Side-chain edits in a nanobody designed against FliS

The target was the flagellar protein FliS from Planctomycetota: MSQLGIYRKQSLSGGWTRIEMLVQIYDRAIASLDICCDALANGDNSLFSRHLIISQKAIVALHAGLKPEEDEVAYNVARLLHFVVVSIGEGRFADASRILKQLRSGFAAIIEEANQLEREGKIPAMASHDSYQSTA

The starting nanobody, numbered sequentially along its chain, was: EVQLVESGGGLVQTGGSLRLSCTASGSISDFLEMGWYRQVPGTQYELVAGIILESIKYYEDSVKGRFTISRDNAKNTLYLQMNSLKPEDTGMYYCAGLDQKTLRYSWGQGTQVTVSS

Modelled complex:
Amino acid sequence: MSQLGIYRKQSLSGGWTRIEMLVQIYDRAIASLDICCDALANGDNSLFSRHLIISQKAIVALHAGLKPEEDEVAYNVARLLHFVVVSIGEGRFADASRILKQLRSGFAAIIEEANQLEREGKIPAMASHDSYQSTA
Amino acid sequence: EVQLVESGGGLVQTGGSLRLSCTASGSISDFLEMGWYRQVPGTQYELVAGIILESIKYYEDSVKGRFTISRDNAKNTLYLQMNSLKPEDTGMYYCAGLDQKTLRYSWGQGTQVTVSS
Repeated sequence: MSQLGIYRKQSLSGGWTRIEMLVQIYDRAIASLDICCDALANGDNSLFSRHLIISQKAIVALHAGLKPEEDEVAYNVARLLHFVVVSIGEGRFADASRILKQLRSGFAAIIEEANQLEREGKIPAMASHDSYQSTA
Repeated sequence: EVQLVESGGGLVQTGGSLRLSCTASGSISDFLEMGWYRQVPGTQYELVAGIILESIKYYEDSVKGRFTISRDNAKNTLYLQMNSLKPEDTGMYYCAGLDQKTLRYSWGQGTQVTVSS
């Protein structure tokens, strides 16, 4: 079973897995939102503006990779990303960052489990290509 | 598998109040988001109120100012305080939680709220 079937499947080049790239995009958005918080507190408008743009681009990339019309989990993630965007628009950057941290944590846990099973030669059983769900 | 159990529903007159409770067999802190949903039979579920983490609350427009969602992790309970009830609030109310690991909802079995004229 693909544990990240909620994002579009893409051919990967280089040595990076799809999951590792996804986590990197989450981390980019989180770091930039945290910098936005600090920049506002310090009155550094240039730093704030630069990292606001970085965070918005990362969030767009995360959203663009979802197929919410095809998968319930993708829909749920898209809806949470909407609350991230709303929080940013309301100046609540810490709230936006906290939501992304929780989403990232879930994917990171899946990566570690999948990588461990791959190293042991034990891959979680997958349903057919037309089924994505089993008990977790 | 975490189970959610609702209580506090019942029959109430227009203008009355009810407090719904939802308890979990596991820890509600394992849910990234929790919420209350309602359904009139034959229709889709409608979000009534939600809470992300412990503090980010949102409400359907028709219940704003009348309903208050809250989450008490120490008591392992999600609440919905429902004031100034109207007949259109009638429905089956479900507690739901978005599991942080699976990103899927766990649903309760529902509690009936009936608001009479």

Every structure and outcome here was computed, so predictions rather than experiments decided how each variant fared.

1. Against the starting design, L103F with Y105T was predicted to make the nanobody a far better binder. In the binder's CDR3, Leu103 had touched target Val73 and Leu103. The larger Phe103 ring also reached Val77, Gly106 and Phe107, and kept the backbone hydrogen bond to Asn76. Binder Thr105 gave up tyrosine's hydrogen bond to target Arg79 but formed others with Asn76 and, through backbone, Glu72. Fuller coverage of a hydrophobic patch probably helped, though either edit could have contributed. This variant became the template.

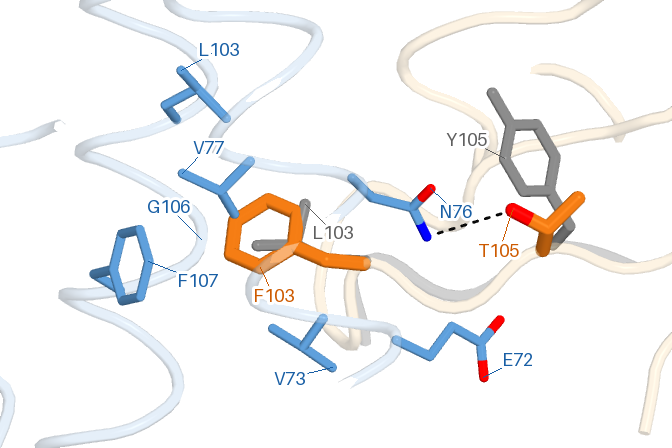
L103F and Y105T are shown with target Glu72, Asn76, Val77 and Phe107, old side chains in gray, new ones in orange and target residues in blue. Dashes in these pictures mark polar contacts in a single prediction; the text goes by what most predictions agree on, which may be fewer bonds.

2. For the L53I and F103E variant, predicted affinity declined sharply. No reliable pose emerged, so only the old contacts offered clues. Binder Leu53, in CDR2, had rested against target Arg98 and Gln102, and isoleucine changed its branching. Glutamate at binder position 103 would have put a charge into the hydrophobic patch, plausibly the costlier change. The template stayed.

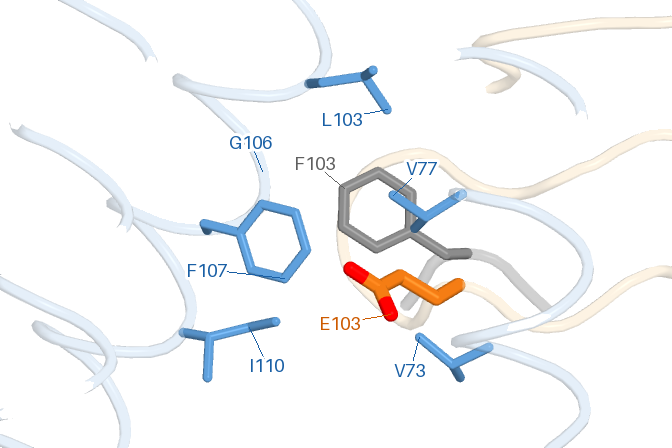
F103E is overlaid on the template's pose, beside target Val73, Val77, Leu103 and Phe107.

3. As far as predicted binding went, I52L with F103I was detrimental. In CDR2, binder Leu52 kept isoleucine's contacts with target Phe83 and Ile99 and added Leu80. Binder Ile103, however, lost target Val77, Gly106 and Phe107, and Thr105 lost its hydrogen bond to target Asn76. This suggested that the patch needed reach as well as hydrophobicity. Neither edit was kept.

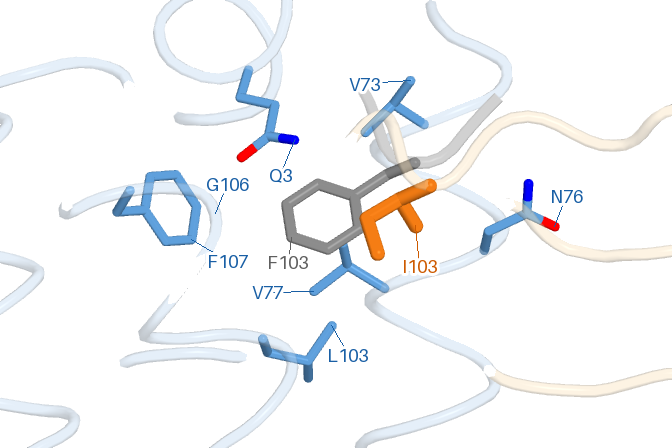
F103I is shown with target Val73, Val77, Leu103 and Phe107.

4. Once E33D and S55D were made, the modelled interaction was weakened. In CDR1, binder Asp33 kept glutamate's salt bridge to target Arg79. In CDR2, Asp55 formed another with target Arg98, which serine had only grazed. Binder Ile56 did lose contact with target Phe83, but the contacts gave no clear explanation. The extra salt bridge did not earn the pair a place in the template.

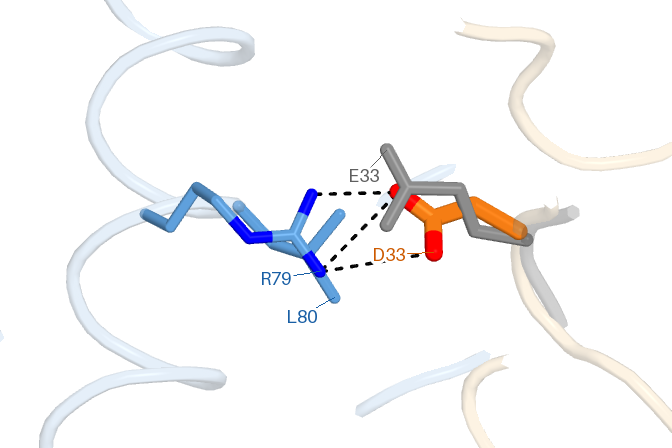
E33D is shown with target Arg79 and Leu80.

5. Incorporating E33R and S55Q was expected to reduce affinity greatly, and the complex could not be modelled with confidence. Binder Glu33 had paired with target Arg79, so arginine would have turned attraction into repulsion. That seemed the likelier cause, since binder Ser55 had hardly met the target. Both edits were dropped.

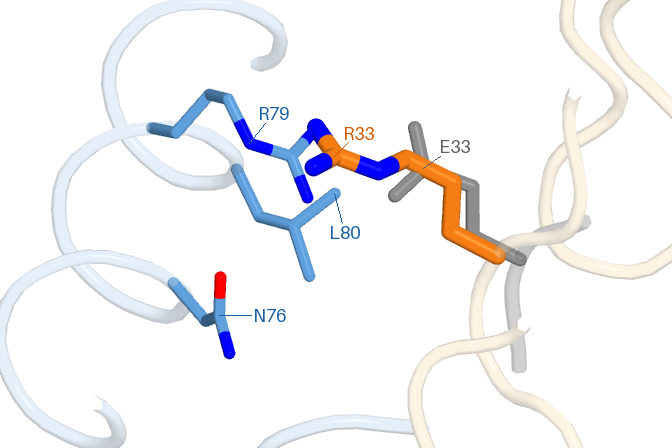
E33R is overlaid on the template's pose, near target Asn76, Arg79 and Leu80.

6. Against the template, L53A with L98Y was predicted to leave the nanobody a far poorer binder. Its placement became uncertain. Alanine removed most of the binder side chain lying on target Arg98 and Gln102. In CDR3, binder Leu98 had fitted against target Asn76 and Leu80, where tyrosine may have been too bulky. The template was retained.

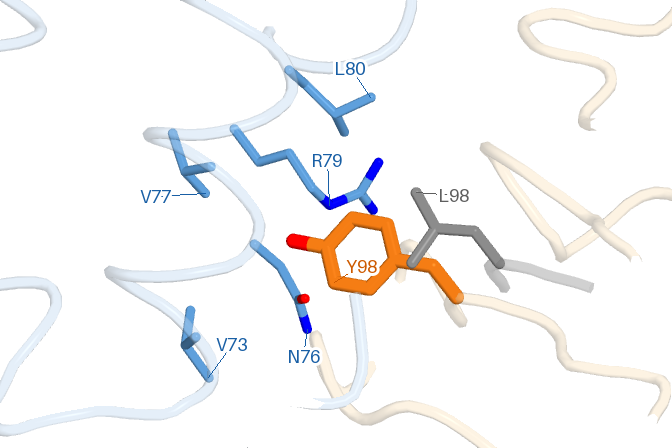
L98Y is shown with target Asn76, Val77, Arg79 and Leu80.

7. For the L53I and L98G variant, computed affinity fell steeply, again without a dependable pose. Glycine removed the binder side chain that had covered target Asn76 and Leu80, and may have loosened CDR3. Ile53 once more replaced the binder leucine facing target Arg98 and Gln102, but with a disruptive partner both times, its own effect remained unknown. Neither edit went forward.

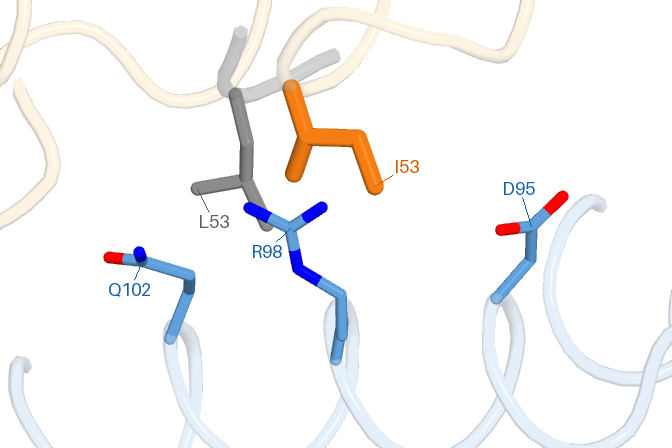
L53I is shown with target Asp95, Arg98 and Gln102.

8. For predicted binding, I52T with F103S was severely detrimental. No convincing complex was found. Binder Ile52 had packed against target Phe83 and Ile99, and binder Phe103 against the patch around target Val77. Small polar replacements probably left both hydrophobic surfaces poorly covered. The template stood.

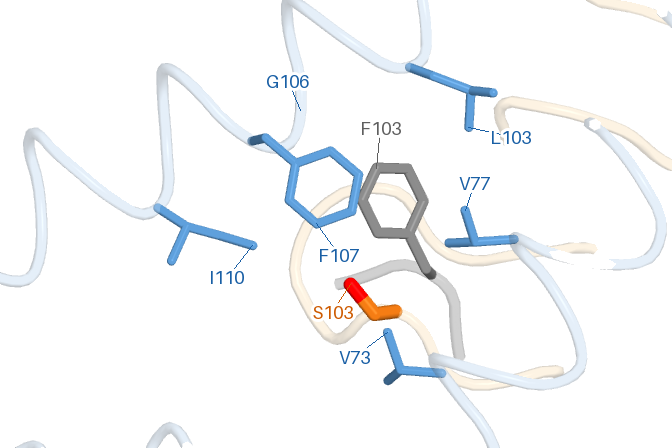
F103S is overlaid on the template's pose, beside target Val73, Val77, Leu103 and Phe107.

9. With L32F and I52R in place, the predicted interaction was undermined. In CDR1, binder Phe32 kept leucine's contacts with target Leu80 and Gln102 and added Leu103. Binder Arg52 still touched target Phe83, but lost Ile99 and brought a positive charge close to Arg79. Binder Gln100 also lost its hydrogen bond to target Gln102. Repulsion and lost contacts plausibly outweighed any added packing, and the variant was set aside.

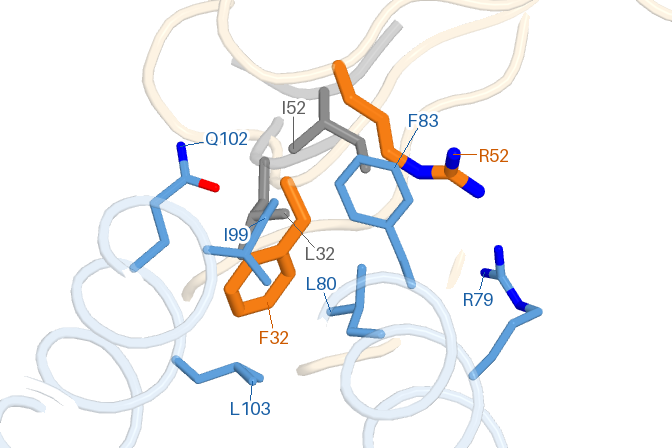
L32F and I52R are shown with target Arg79, Leu80, Phe83, Ile99 and Gln102.

10. Incorporating L32Y and Q100K was predicted to cut affinity heavily. Binder Tyr32 added target Leu103 to leucine's contacts, as phenylalanine had. In CDR3, Lys100 only brushed target Gln102, to which glutamine had hydrogen-bonded. Binder Ile56 lost target Phe83, and Thr105 lost its bond to target Asn76, although new hydrogen bonds appeared elsewhere. The ring may have disturbed the fit, but the size of the drop was not well explained. The template was unchanged.

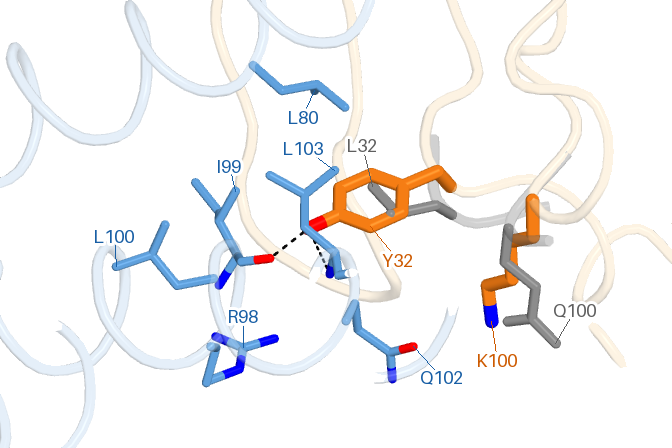
L32Y and Q100K are shown with target Leu80, Gln102 and Leu103.

11. Compared with the template, L98W with K101F was predicted to give a much poorer binder. The binding arrangement was left unresolved. In CDR3, Lys101 had only skimmed target Gly106 and Ile110, whereas Leu98 had sat against target Asn76 and Leu80. Tryptophan may have crowded that site. With the tyrosine and glycine variants, this hinted at a need for a medium-sized side chain. The edits were discarded.

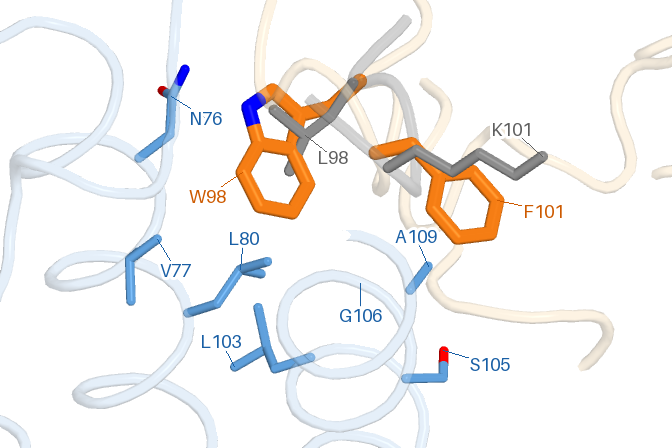
L98W and K101F are shown with target Asn76, Leu80, Gly106 and Ala109.

12. For the E33L and I56H variant, modelled affinity declined substantially. Binder Leu33 traded the salt bridge with target Arg79 for packing on Phe83. In CDR2, His56 left isoleucine's site on target Phe83, Asp95 and Ile99 and hydrogen-bonded to Arg92 in a target loop. The pose shifted, and binder Phe103 lost target Phe107. The new contacts apparently could not replace the old anchors, and the template stayed.

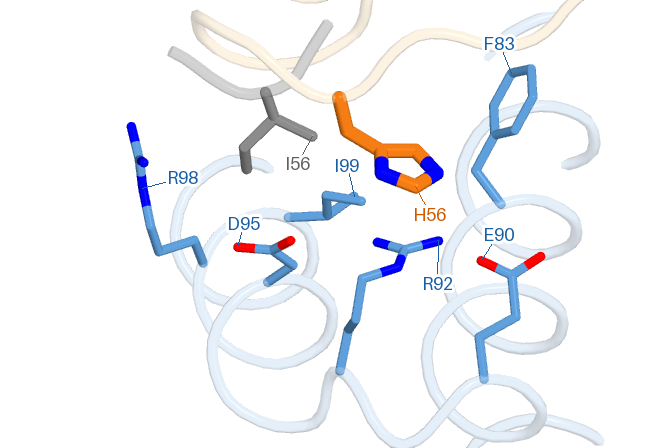
I56H is shown with target Phe83, Arg92, Asp95 and Ile99.

13. In terms of computed binding, F103Y with R104N was unfavorable. Binder Tyr103 gained target Gln3 and Leu80 but left Gly106 and Phe107, perhaps to accommodate its hydroxyl. Beside it in CDR3, the short, neutral Asn104 lost arginine's salt bridge to target Glu72 and most of its packing on Glu72 and Val73. Either loss could have mattered, and neither edit was adopted.

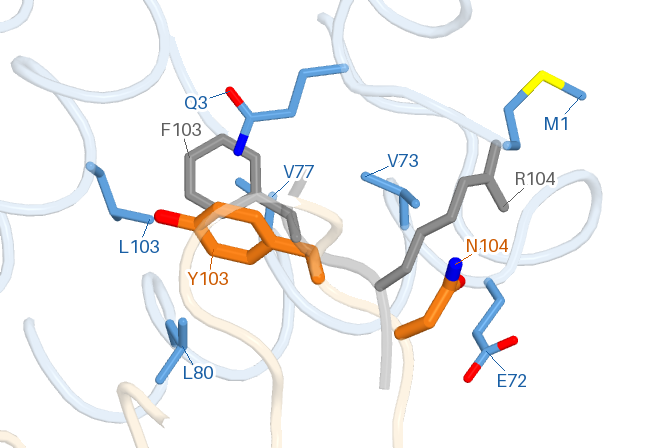
F103Y and R104N are shown with target Gln3, Glu72, Val73, Val77 and Leu80.

14. Once Y58H and Q100K were made, the predicted interaction was strengthened. In CDR2, the smaller His58 preserved tyrosine's packing on target Phe83. Binder Lys100 lay against target Gln102 in place of glutamine's hydrogen bond. Binder Ser55 also gained a hydrogen bond to target Arg98, and Leu53 gained one through backbone, suggesting a better-seated CDR2. Q100K had appeared in variant 10 too, so its partner edit evidently mattered, but neither edit here could be credited alone. This variant became the template.

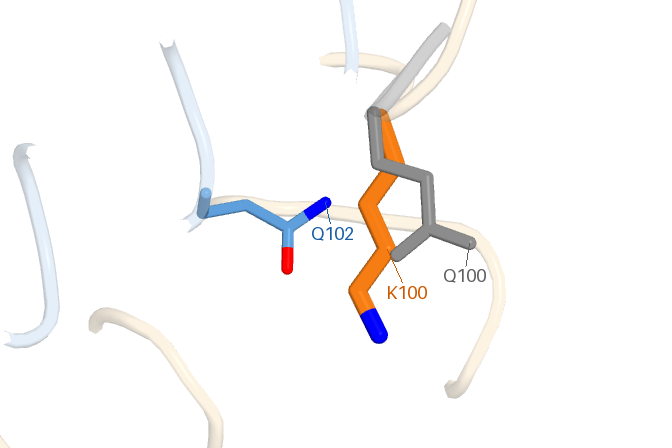
Q100K is shown with target Gln102.

15. Incorporating S55D and K101R was expected to leave affinity essentially unaltered. Binder Asp55 turned serine's hydrogen bond with target Arg98 into a salt bridge, while binder Leu53 lost its backbone bond to that arginine. Binder Arg101 just grazed target Gly106, where lysine had made no lasting contact. The exchanges may have cancelled. The result also pointed tentatively to E33D as the liability in variant 4, though the template had since changed. Neither edit was kept.

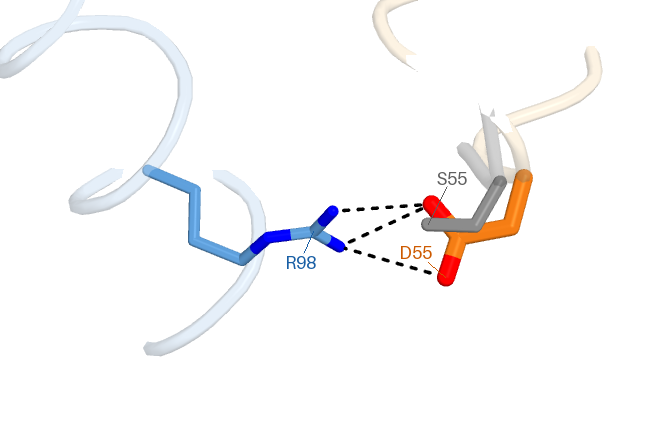
S55D is shown with target Arg98.

16. Against the template, I56N with K100Q was predicted to yield a far weaker binder. Binder Ile56 had packed on target Phe83, Asp95, Arg98 and Ile99, whereas polar Asn56 made only glancing contacts. Binder Gln100 regained its hydrogen bond to target Gln102, but Leu53 and Ser55 lost theirs to target Arg98. Because glutamine had served in earlier templates, the lost hydrophobic packing seemed the likelier cause. The template held.

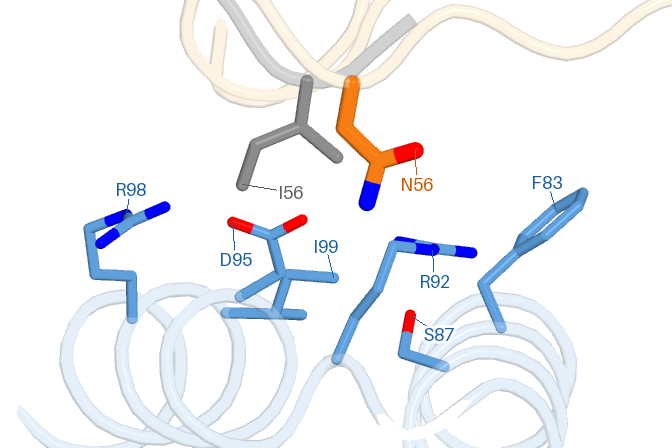
I56N is shown with target Phe83, Asp95, Arg98 and Ile99.

17. For the E33Y and F103W variant, predicted affinity dropped a long way. Binder Tyr33, like leucine before it, settled on target Phe83 and gave up the salt bridge to Arg79. Binder Trp103 kept most of phenylalanine's contacts but lost target Leu103. Binder Ile56 and Lys100 also came off target Phe83 and Gln102, respectively. Both a missing charge pair and excess bulk were plausible causes, and the edits were not retained.

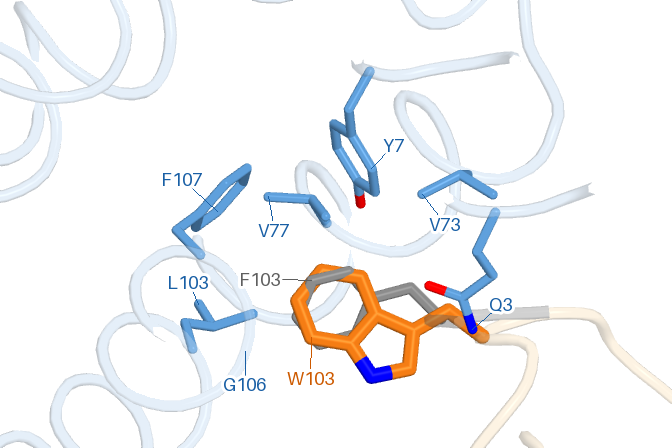
F103W is shown with target Val73, Val77, Leu103 and Phe107.

The best design overall was variant 14, carrying Y58H, Q100K, L103F and Y105T. It had a confidently modelled interface and was predicted to bind far better than the start.

Its sequence was: EVQLVESGGGLVQTGGSLRLSCTASGSISDFLEMGWYRQVPGTQYELVAGIILESIKHYEDSVKGRFTISRDNAKNTLYLQMNSLKPEDTGMYYCAGLDKKTFRTSWGQGTQVTVSS

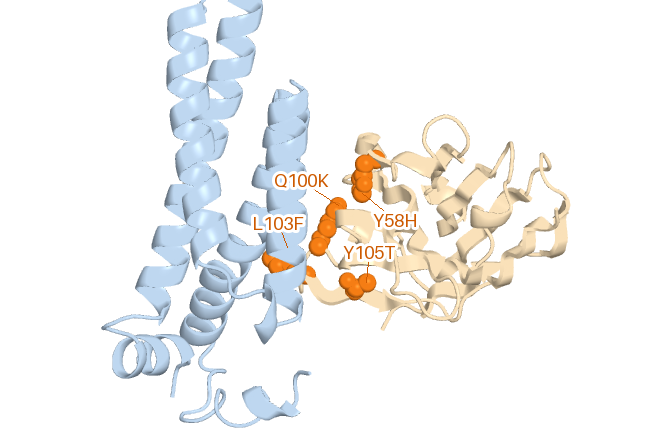
The final complex is shown with the target in pale blue, the binder in pale orange and side chains that differ from the start as orange spheres.

With the caution that edits always came in pairs, the predictions favored hydrophobic side chains fitted to the target's helices. These were phenylalanine at binder position 103 over target Val73, Val77, Leu103, Gly106 and Phe107, leucines at binder positions 32 and 98 on target Leu80, and isoleucines at binder positions 52 and 56 on target Phe83 and Ile99.

Around that core, they favored opposite charges, with binder Glu33 facing target Arg79 and binder Arg104 facing target Glu72. Hydrogen bonds tied binder Thr105 to target Glu72 and Asn76, and binder Leu53 and Ser55 to target Arg98. Binder His58 and Lys100 added packing on target Phe83 and Gln102.

The predictions disfavored polar or charged replacements in the hydrophobic sites, positive charge near target Arg79, loss of either salt bridge, and aromatic rings at binder positions 32, 33 and 98. An added contact was no guarantee of better predicted binding, especially when established contacts were lost with it.